# Fitting an antibody to a mycobacterial DUF2505 protein

An antibody approaching this site must cover greasy side chains and glycine-rich loop backbone without stranding the polar groups among them. The target is a DUF2505 domain-containing protein from Mycobacterium, and the binder is an antibody Fv. Every structure and every change in binding here comes from computation, not measurement.

Target: MSRSFDVLTESPASVEQIHAAFGREDYWLARIAAGAAETTLDSLDADADGTVIVRTTQRLGRQILPGPVAKFVPGEVKIVQTETWRPDGQRQVRGRVSVSASGGLGSGHAETWLAPTNGSGSQLRAVLQV

Starting design: VH: EVQLQQSGAEIVRSGASVKLSCAASGFPGIILGMHWVKQRPEQGLEWIGWILPQLGVTAYAPKFQGKATMTADTSSNTAYLQLSRLTSEDTAVYFCNGIVYVPNVGLQNYWGQGTTLTVSS VL: DVLMTQTPLSLPVSLGDQASISCRSSQSLLDSNGNTFLEWYLQKPGQSPKLLIYKVSNRASGVPDRFSGSGSGTDFTLKISRVEAEDLGVYYCFQLTGDLGTFGGGTKLEIK

Here is the predicted structure of the unmutated complex.
């Protein structure tokens, strides 16, 4: 039985502004640069219906691998993350974030929603499952 | 502060067994590994062992061979420590320490709050 | 068994002092892949331990740069360049070379 969590975050940016940013490579490169080191942007696909699929790989290099993992998974552990964002026709954008660790070390996913607030801003809700 | 959630304090009679739990709650991470650590009152840290939950691989310190059994339930993201044939030497705080990958955050070293076990005669 | 010996057992300091804590292993911690899985932890009174340094010299996320780790082989050092009140507590080194981990006996950093 997997565990589920609700996470809620608000932004002054509108749903439309955030969704438009998802289609831009410079947005994702900035997000990667702000996060953990040794992450690459593998692909970004934005199609005409507004669907965005972005894939990144983070390499858990020798400097940060825990001892037990390094013994059983030679080299580095790779974390492949795929985010899919799709407009739902109700001025919301539905998302899914999936993560997979190499060497059989696990996977997880979250369902996410980007929706308007009562003002001009937006809120992000996530239901996380491991 | 993000913290692994450990089961509550236990008072257990000598000779019995107990099963302590450690759950990843409040975050969607992949648990890459889990250590268990013992601390007797006013003493230092003792390493019990580690488990790689997804692979089912364990290792135990020699002192804890036959005393401790580590298991995990990956569907509930929970690790367990079973202690058997309890004696007063087993009275301690037991910590879990997880090596967790958290999406968009990276690799994290999280500890539980500790579970106090008291073994009575 | 890898024995980890920490010195000193108690280290009284004034705020603002430098502090240096030593950890010595009974055998080399350099593994066949060139890694050394030596970590430093701080346990403040009434709290769980917290990772400061991993793989000898790498600061964990959120750890101030006044903490530094160094060493190789059998001899390792944690240095605090300017001790602050929040640094007080017991410091432990930990090794996980091969299958078996070992903590050092601890060093209590306290105000003199």
């Amino acid at each position: 039985m997997s565990r589920s969590f609700d996470v809620l975050t608000e932004s002054p940016a509108s749903v439309e502004q955030i969704h438009a940013a998802f289609g831009r490579e410079d947005y994702w490169l900035a997000r990667i640069a702000a996060g953990a080191a040794e992450t690459t942007l593998d692909s970004l696909d934005a199609d005409a219906d507004g669907t965005v699929i972005v894939r990144t790989t983070q390499r858990l290099g020798r400097q940060i691998l825990p001892g037990p993992v390094a013994k059983f998974v030679p080299g580095e552990v790779k974390i492949v993350q795929t985010e899919t964002w799709r407009p739902d026709g109700q001025r919301q954008v539905r998302g899914r974030v999936s993560v997979s660790a190499s060497g059989g070390l696990g996977s997880g996913h979250a369902e996410t929603w980007l929706a308007p607030t009562n003002g001009s801003g937006s809120q992000l809700r996530a239901v996380l499952q491991v | 502060e993000v913290q692994l959630q450990q089961s509550g304090a236990e008072i257990v009679r000598s000779g019995a067994s107990v099963k302590l739990s450690c759950a990843a709650s409040g975050f969607p991470g992949i648990i890459l590994g889990m250590h268990w650590v013992k601390q007797r009152p006013e003493q230092g840290l003792e390493w019990i062992g580690w488990i790689l939950p997804q692979l089912g691989v364990t290792a135990y310190a020699p002192k804890f061979q036959g005393k401790a059994t580590m298991t995990a339930d990956t569907s509930s993201n929970t690790a367990y420590l079973q202690l058997s044939r309890l004696t007063s030497e087993d009275t301690a705080v037991y910590f879990c320490n997880g090596i967790v990958y958290v999406p968009n955050v990276g690799l994290q070293n999280y500890w539980g709050q500790g579970t106090t076990l008291t073994v009575s005669s | 068994d890898v024995l980890m010996t920490q010195t000193p057992l108690s280290l009284p300091v004034s705020l603002g002092d430098q502090a240096s804590i030593s950890c010595r292993s009974s055998q080399s911690l350099l593994d066949s892949n060139g890694n050394t899985f030596l970590e430093w932890y701080l346990q403040k009174p009434g709290q769980s331990p917290k990772l400061l340094i991993y793989k000898v010299s790498n600061r964990a996320s959120g750890v101030p740069d006044r903490f530094s780790g160094s060493g190789s082989g059998t001899d390792f050092t944690l240095k605090i360049s300017r001790v602050e009140a929040e640094d007080l507590g017991v410091y432990y080194c930990f090794q996980l070379t091969g299958d078996l981990g070992t903590f050092g006996g601890g060093t209590k950093l306290e105000i003199k």

Heavy- and light-chain residues carry H: and L:, and target residues have no prefix. Numbering is sequential along each chain. Each round mutates the working design, the best so far, and is compared with it.

## Round 1: H:Val57→Lys

Taken alone, this variant is predicted to bind more tightly, and it becomes the working design. In CDR-H2, lysine rests against Phe72 as valine did, plausibly using its hydrocarbon stem. New contacts elsewhere, including H:Leu52 with Val69, may contribute.

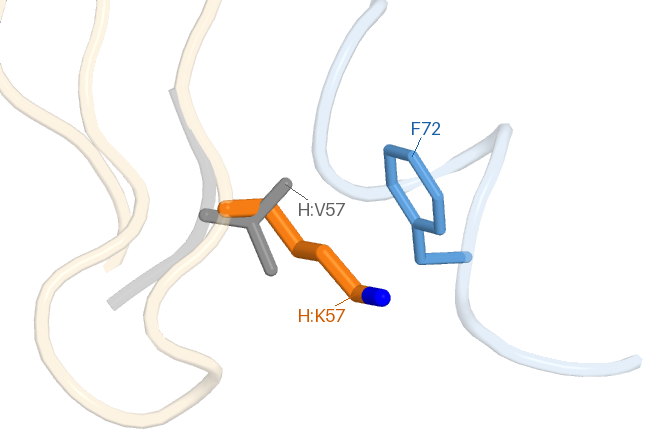
H:Val57→Lys beside Phe72, with the old side chain gray, the new one orange and target residues blue. Only one of the repeated predictions is pictured each time, with dashes for its possible hydrogen bonds; the description keeps to bonds found in a majority of the models.

## Round 2: H:Ile30→His/H:Asn104→Ser/H:Leu107→Phe/L:Leu96→Tyr

The variant shows far poorer predicted binding and is dropped. The original residues cover Val99, hydrogen-bond to Arg31 and Gln81, touch Leu60 and rest on Pro68, respectively. The mutant cannot be placed reliably on the target, so the cause stays unclear.

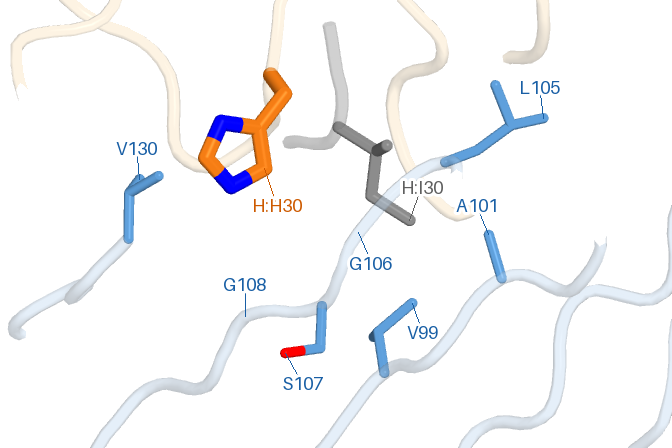
H:Ile30→His near Val99, Ala101, Gly106 and Ser107.

## Round 3: H:Phe27→Leu/H:Pro28→Asp/H:Ile99→Val

With these in place, the binder is expected to hold about as before, so the working design stands. CDR-H1 loses touch with Leu128, but H:Asp28 still meets His109 and Ala110, and H:Val99 still meets Pro66.

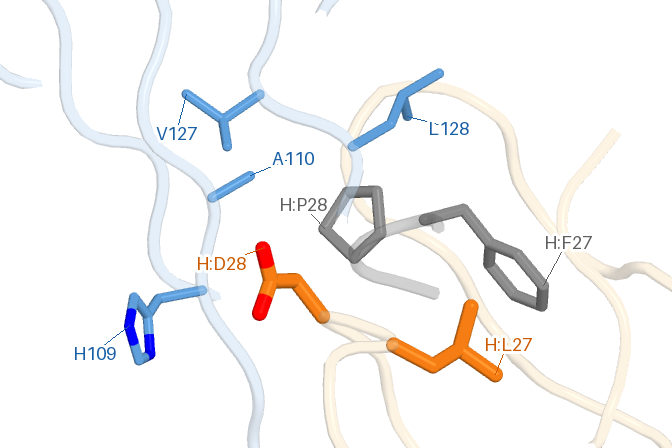
H:Pro28→Asp/H:Phe27→Leu near His109, Ala110 and Leu128.

## Round 4: H:Pro28→Ile/L:Phe37→His

This variant is expected to bind more tightly, and both mutations are kept. H:Ile28 trades His109 for Val97 while retaining Ala110 and Leu128, a plausible hydrophobic match. In CDR-L1, histidine only grazes Gly67, where phenylalanine packed. Neither mutation's share is isolated.

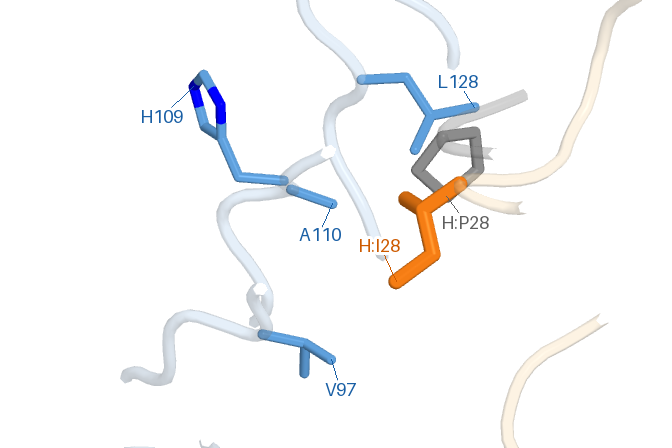
H:Pro28→Ile among Val97, His109, Ala110 and Leu128.

## Round 5: H:Leu32→Phe/H:Gln54→Asn/H:Ile99→Phe/L:Asn33→Tyr

The variant shows better predicted binding, and all four carry forward. H:Phe32 extends from Leu105 to Leu60 and Ala101, while the shorter amide of H:Asn54 adds a hydrogen bond to the Leu105 backbone. Either could help. H:Phe99 stays on Pro66, and L:Tyr33, like its predecessor, only brushes Arg62.

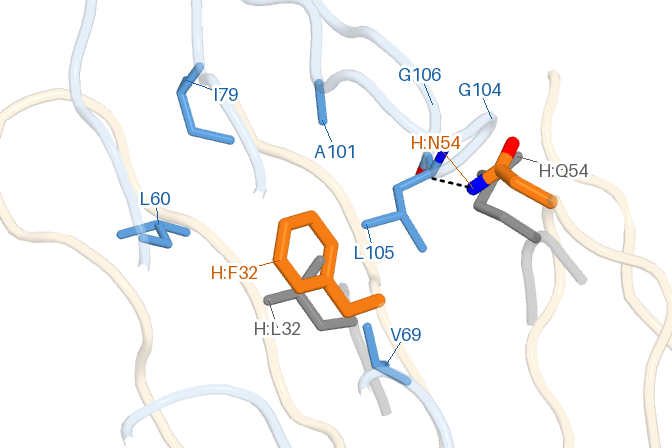
H:Leu32→Phe/H:Gln54→Asn around Leu60, Ala101, Leu105 and Gly106.

## Round 6: H:Tyr101→Glu

Once glutamate goes in, the binder is predicted to hold more loosely, so tyrosine stays. This CDR-H3 residue hydrogen-bonds to Gln58 and packs against Leu60 and Ile79. Glutamate keeps only Ile79, and H:Asn104 loses its bond to Arg31. The pocket seems to suit a greasy ring with a polar tip.

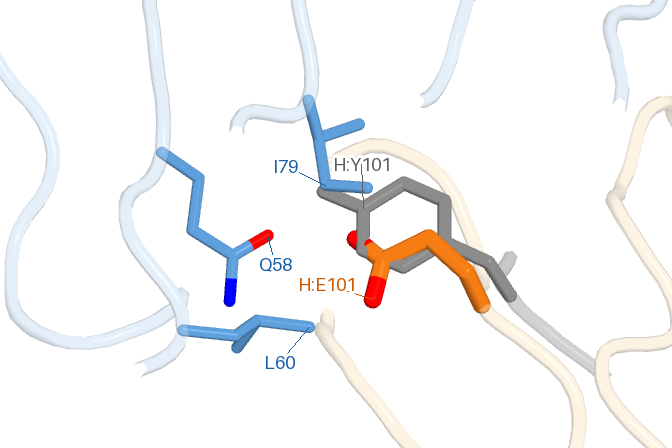
H:Tyr101→Glu beside Gln58, Leu60 and Ile79.

## Round 7: H:Leu55→Ile

By itself, this variant is predicted to bind about as tightly as the working design, which stays unchanged. The CDR-H2 side chain keeps Leu105 and swaps Gly104 for Phe72, apparently an even trade.

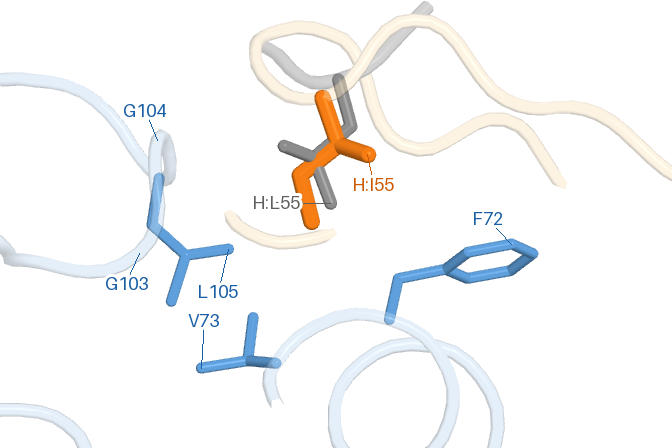
H:Leu55→Ile near Phe72, Gly104 and Leu105.

## Round 8: H:Asn104→Asp

The variant shows essentially unchanged predicted binding and is not kept. Aspartate turns this CDR-H3 residue's hydrogen bond with Arg31 into a salt bridge and retains Gln81. Its charge also lies close to Glu83, so repulsion may cancel the gain.

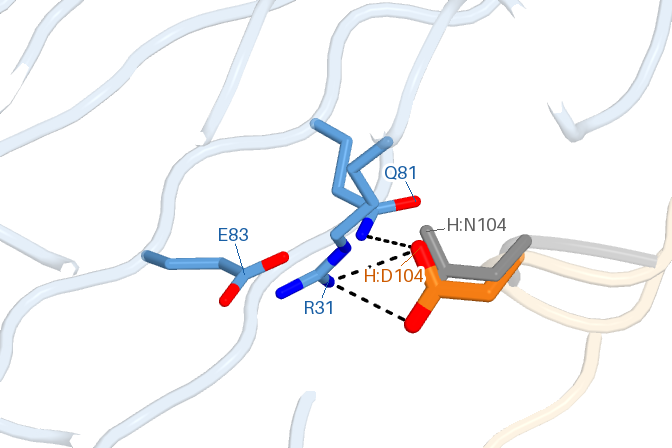
H:Asn104→Asp among Arg31, Gln81 and Glu83.

## Round 9: H:Gly26→Tyr/H:Leu52→Glu/H:Asn54→Thr/H:Leu55→Phe

With this set, the modelled binder holds far more loosely, and the mutations are discarded. H:Tyr26 gains Phe5, but CDR-H2 coverage thins: H:Glu52 loses Pro68 and Phe72, H:Thr54 loses Gly106, and H:Phe55 loses Gly104. Placing a charge against hydrophobic Val69 may be especially costly.

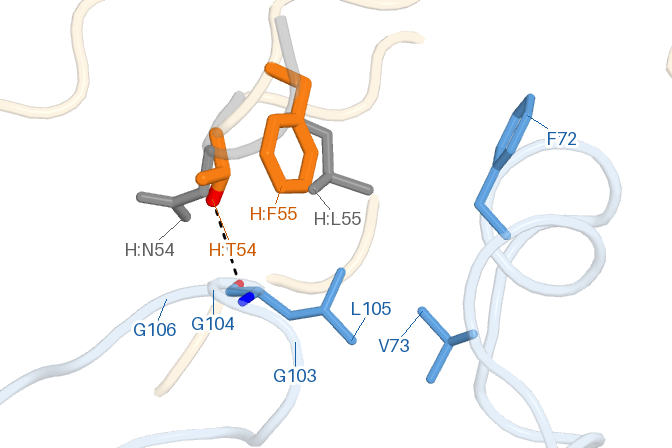
H:Leu55→Phe/H:Asn54→Thr near Phe72, Gly104, Leu105 and Gly106.

## Round 10: H:Ile30→Val/H:Phe32→Trp

Together, these are expected to weaken binding, and both are set aside. The shorter H:Val30 loses Val99, Ser100 and Ala101. H:Trp32 reaches further, to Val77 and Ile79, but H:Tyr101 stops packing against Gln58 and Leu60, perhaps through crowding.

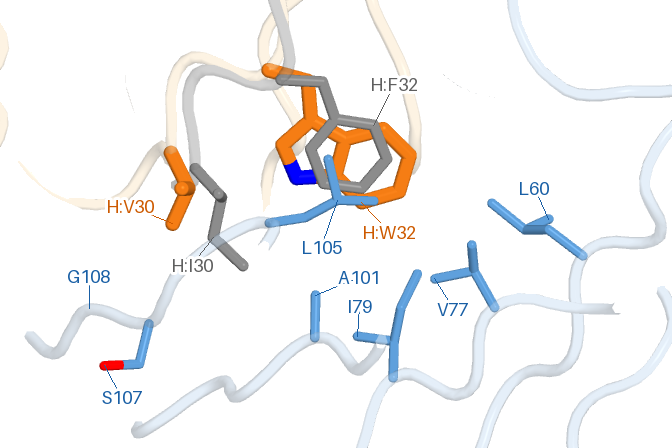
H:Phe32→Trp/H:Ile30→Val near Leu60, Val77, Ile79, Ala101 and Ser107.

## Round 11: H:Phe32→Thr/H:Leu52→Ile/H:Phe99→Tyr/H:Leu107→Ile

The variant shows poorer predicted binding and is dropped. The last three replacements preserve their contacts, but little H:Thr32 abandons Leu60, Ala101 and Leu105, making it the likeliest cause. H:Tyr101 also loses packing.

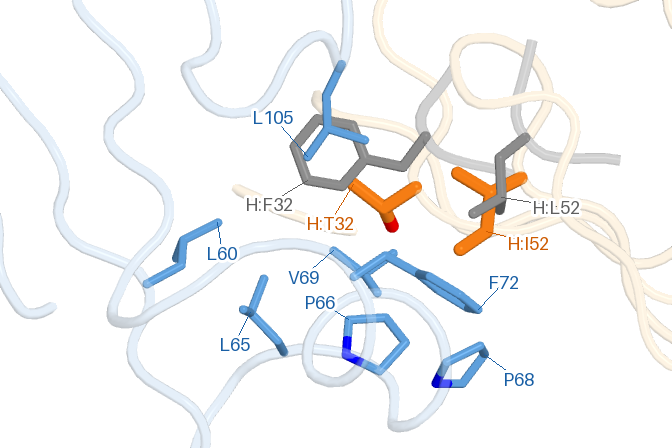
H:Leu52→Ile/H:Phe32→Thr near Leu60, Pro68, Val69, Phe72 and Leu105.

## Round 12: H:Ile28→Gly/L:Asn35→Leu/L:Leu96→Asp

With these installed, the binder is predicted to hold more tightly, giving a new working design. H:Gly28 gives up packing on His109 and Ala110, yet neighboring H:Phe27 gains Leu8, Thr112 and Ala126, perhaps because glycine lets the loop resettle. L:Leu35 lies against Arg62 and Gln63, where asparagine had no lasting contact. L:Asp96 largely releases Pro68.

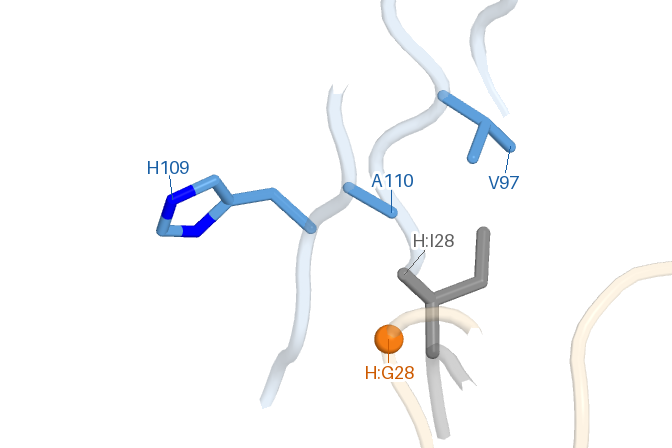
H:Ile28→Gly near Val97, His109 and Ala110.

## Round 13: H:Leu52→Trp/H:Pro103→Glu

This variant is predicted to bind far less tightly and is rejected. H:Trp52 gains Leu105 but loses Pro68, a contact that glutamate also lost at this position. H:Glu103 moves from Val99 to Val97, setting a charge against a greasy strand, and H:Phe27 loses Val97. Either mutation could be responsible.

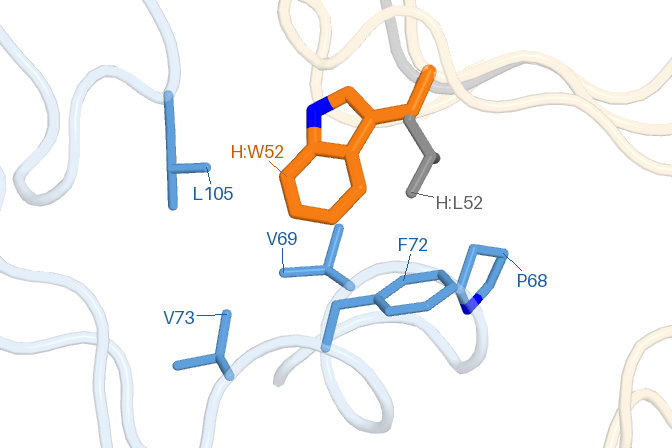
H:Leu52→Trp near Pro68, Val69, Phe72 and Leu105.

## Round 14: H:Ile30→Val/H:Leu55→Val/H:Tyr101→Asn

The variant shows poorer computed binding and is not kept. Every side chain shrinks: H:Val30 loses Val99, H:Val55 only skims the Leu105 loop, and H:Asn101 loses Gln58 and Leu60. Gains elsewhere apparently cannot compensate.

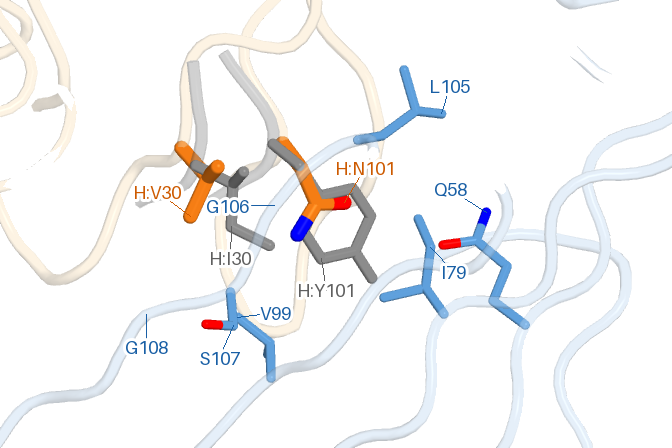
H:Ile30→Val/H:Tyr101→Asn near Gln58, Ile79, Val99, Gly106 and Ser107.

## Round 15: H:Gly28→Thr/H:Ile30→Leu/H:Phe32→Gly/H:Leu107→His

Once these are made, the binder is expected to hold far more loosely, so the working design stands. The antibody shifts on the target. H:Leu30 keeps its partners and adds Ala101, but H:Gly32 vacates the Leu60 patch, H:His107 leaves Ile64, and H:Thr28 makes no lasting contact. H:Phe27 loses Leu8 and Val97. Lost hydrophobic packing probably explains much of the drop.

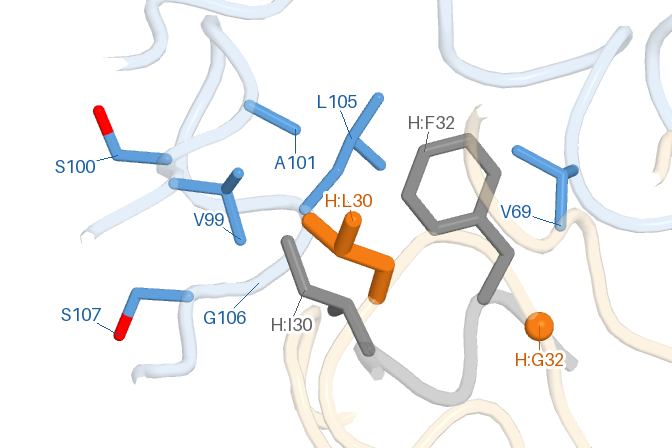
H:Ile30→Leu/H:Phe32→Gly near Val69, Val99, Ala101 and Leu105.

## The final design

The best design comes from round 12 and includes the mutations of rounds 1, 4 and 5, with glycine superseding H:Ile28. Its interface is modelled with confidence, and its predicted binding is far better than the starting design's.

Final design: VH: EVQLQQSGAEIVRSGASVKLSCAASGFGGIIFGMHWVKQRPEQGLEWIGWILPNLGKTAYAPKFQGKATMTADTSSNTAYLQLSRLTSEDTAVYFCNGFVYVPNVGLQNYWGQGTTLTVSS VL: DVLMTQTPLSLPVSLGDQASISCRSSQSLLDSYGLTHLEWYLQKPGQSPKLLIYKVSNRASGVPDRFSGSGSGTDFTLKISRVEAEDLGVYYCFQDTGDLGTFGGGTKLEIK

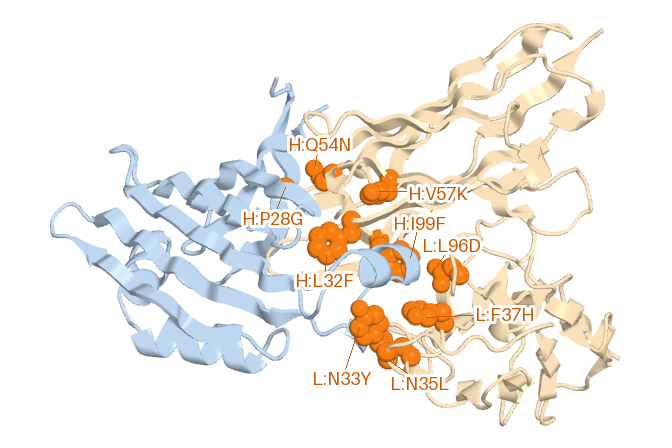
The final complex, with the target pale blue, the binder pale orange and side chains that differ from the start as orange spheres.

## What this target wants

The predictions favor broad, well-fitted hydrophobic coverage: H:Phe27 on the strands around Leu8 and Ala126, H:Ile30 on Val99, and H:Phe32 across Leu60, Ala101 and Leu105. H:Trp50, aliphatic H:Leu52 and H:Lys57 cover the Pro68 and Phe72 patch, while leucine or isoleucine at H:55 meets Leu105. H:Phe99, H:Pro103 and L:Leu35 extend the packing.

Polar groups are favored where they find partners: H:Tyr101 with Gln58, H:Asn54 with the Leu105 backbone, asparagine or aspartate at H:104 with Arg31 and Gln81, and L:Asp99 with Lys71. Tyrosine at H:101 has the most direct support, since replacing it alone with glutamate weakens predicted binding.

The remaining cautions come from combined mutations and are less certain. The predictions favor avoiding a shorter side chain at H:30, either tiny residues or tryptophan at H:32, glutamate or tryptophan at H:52, and a negative charge at H:103.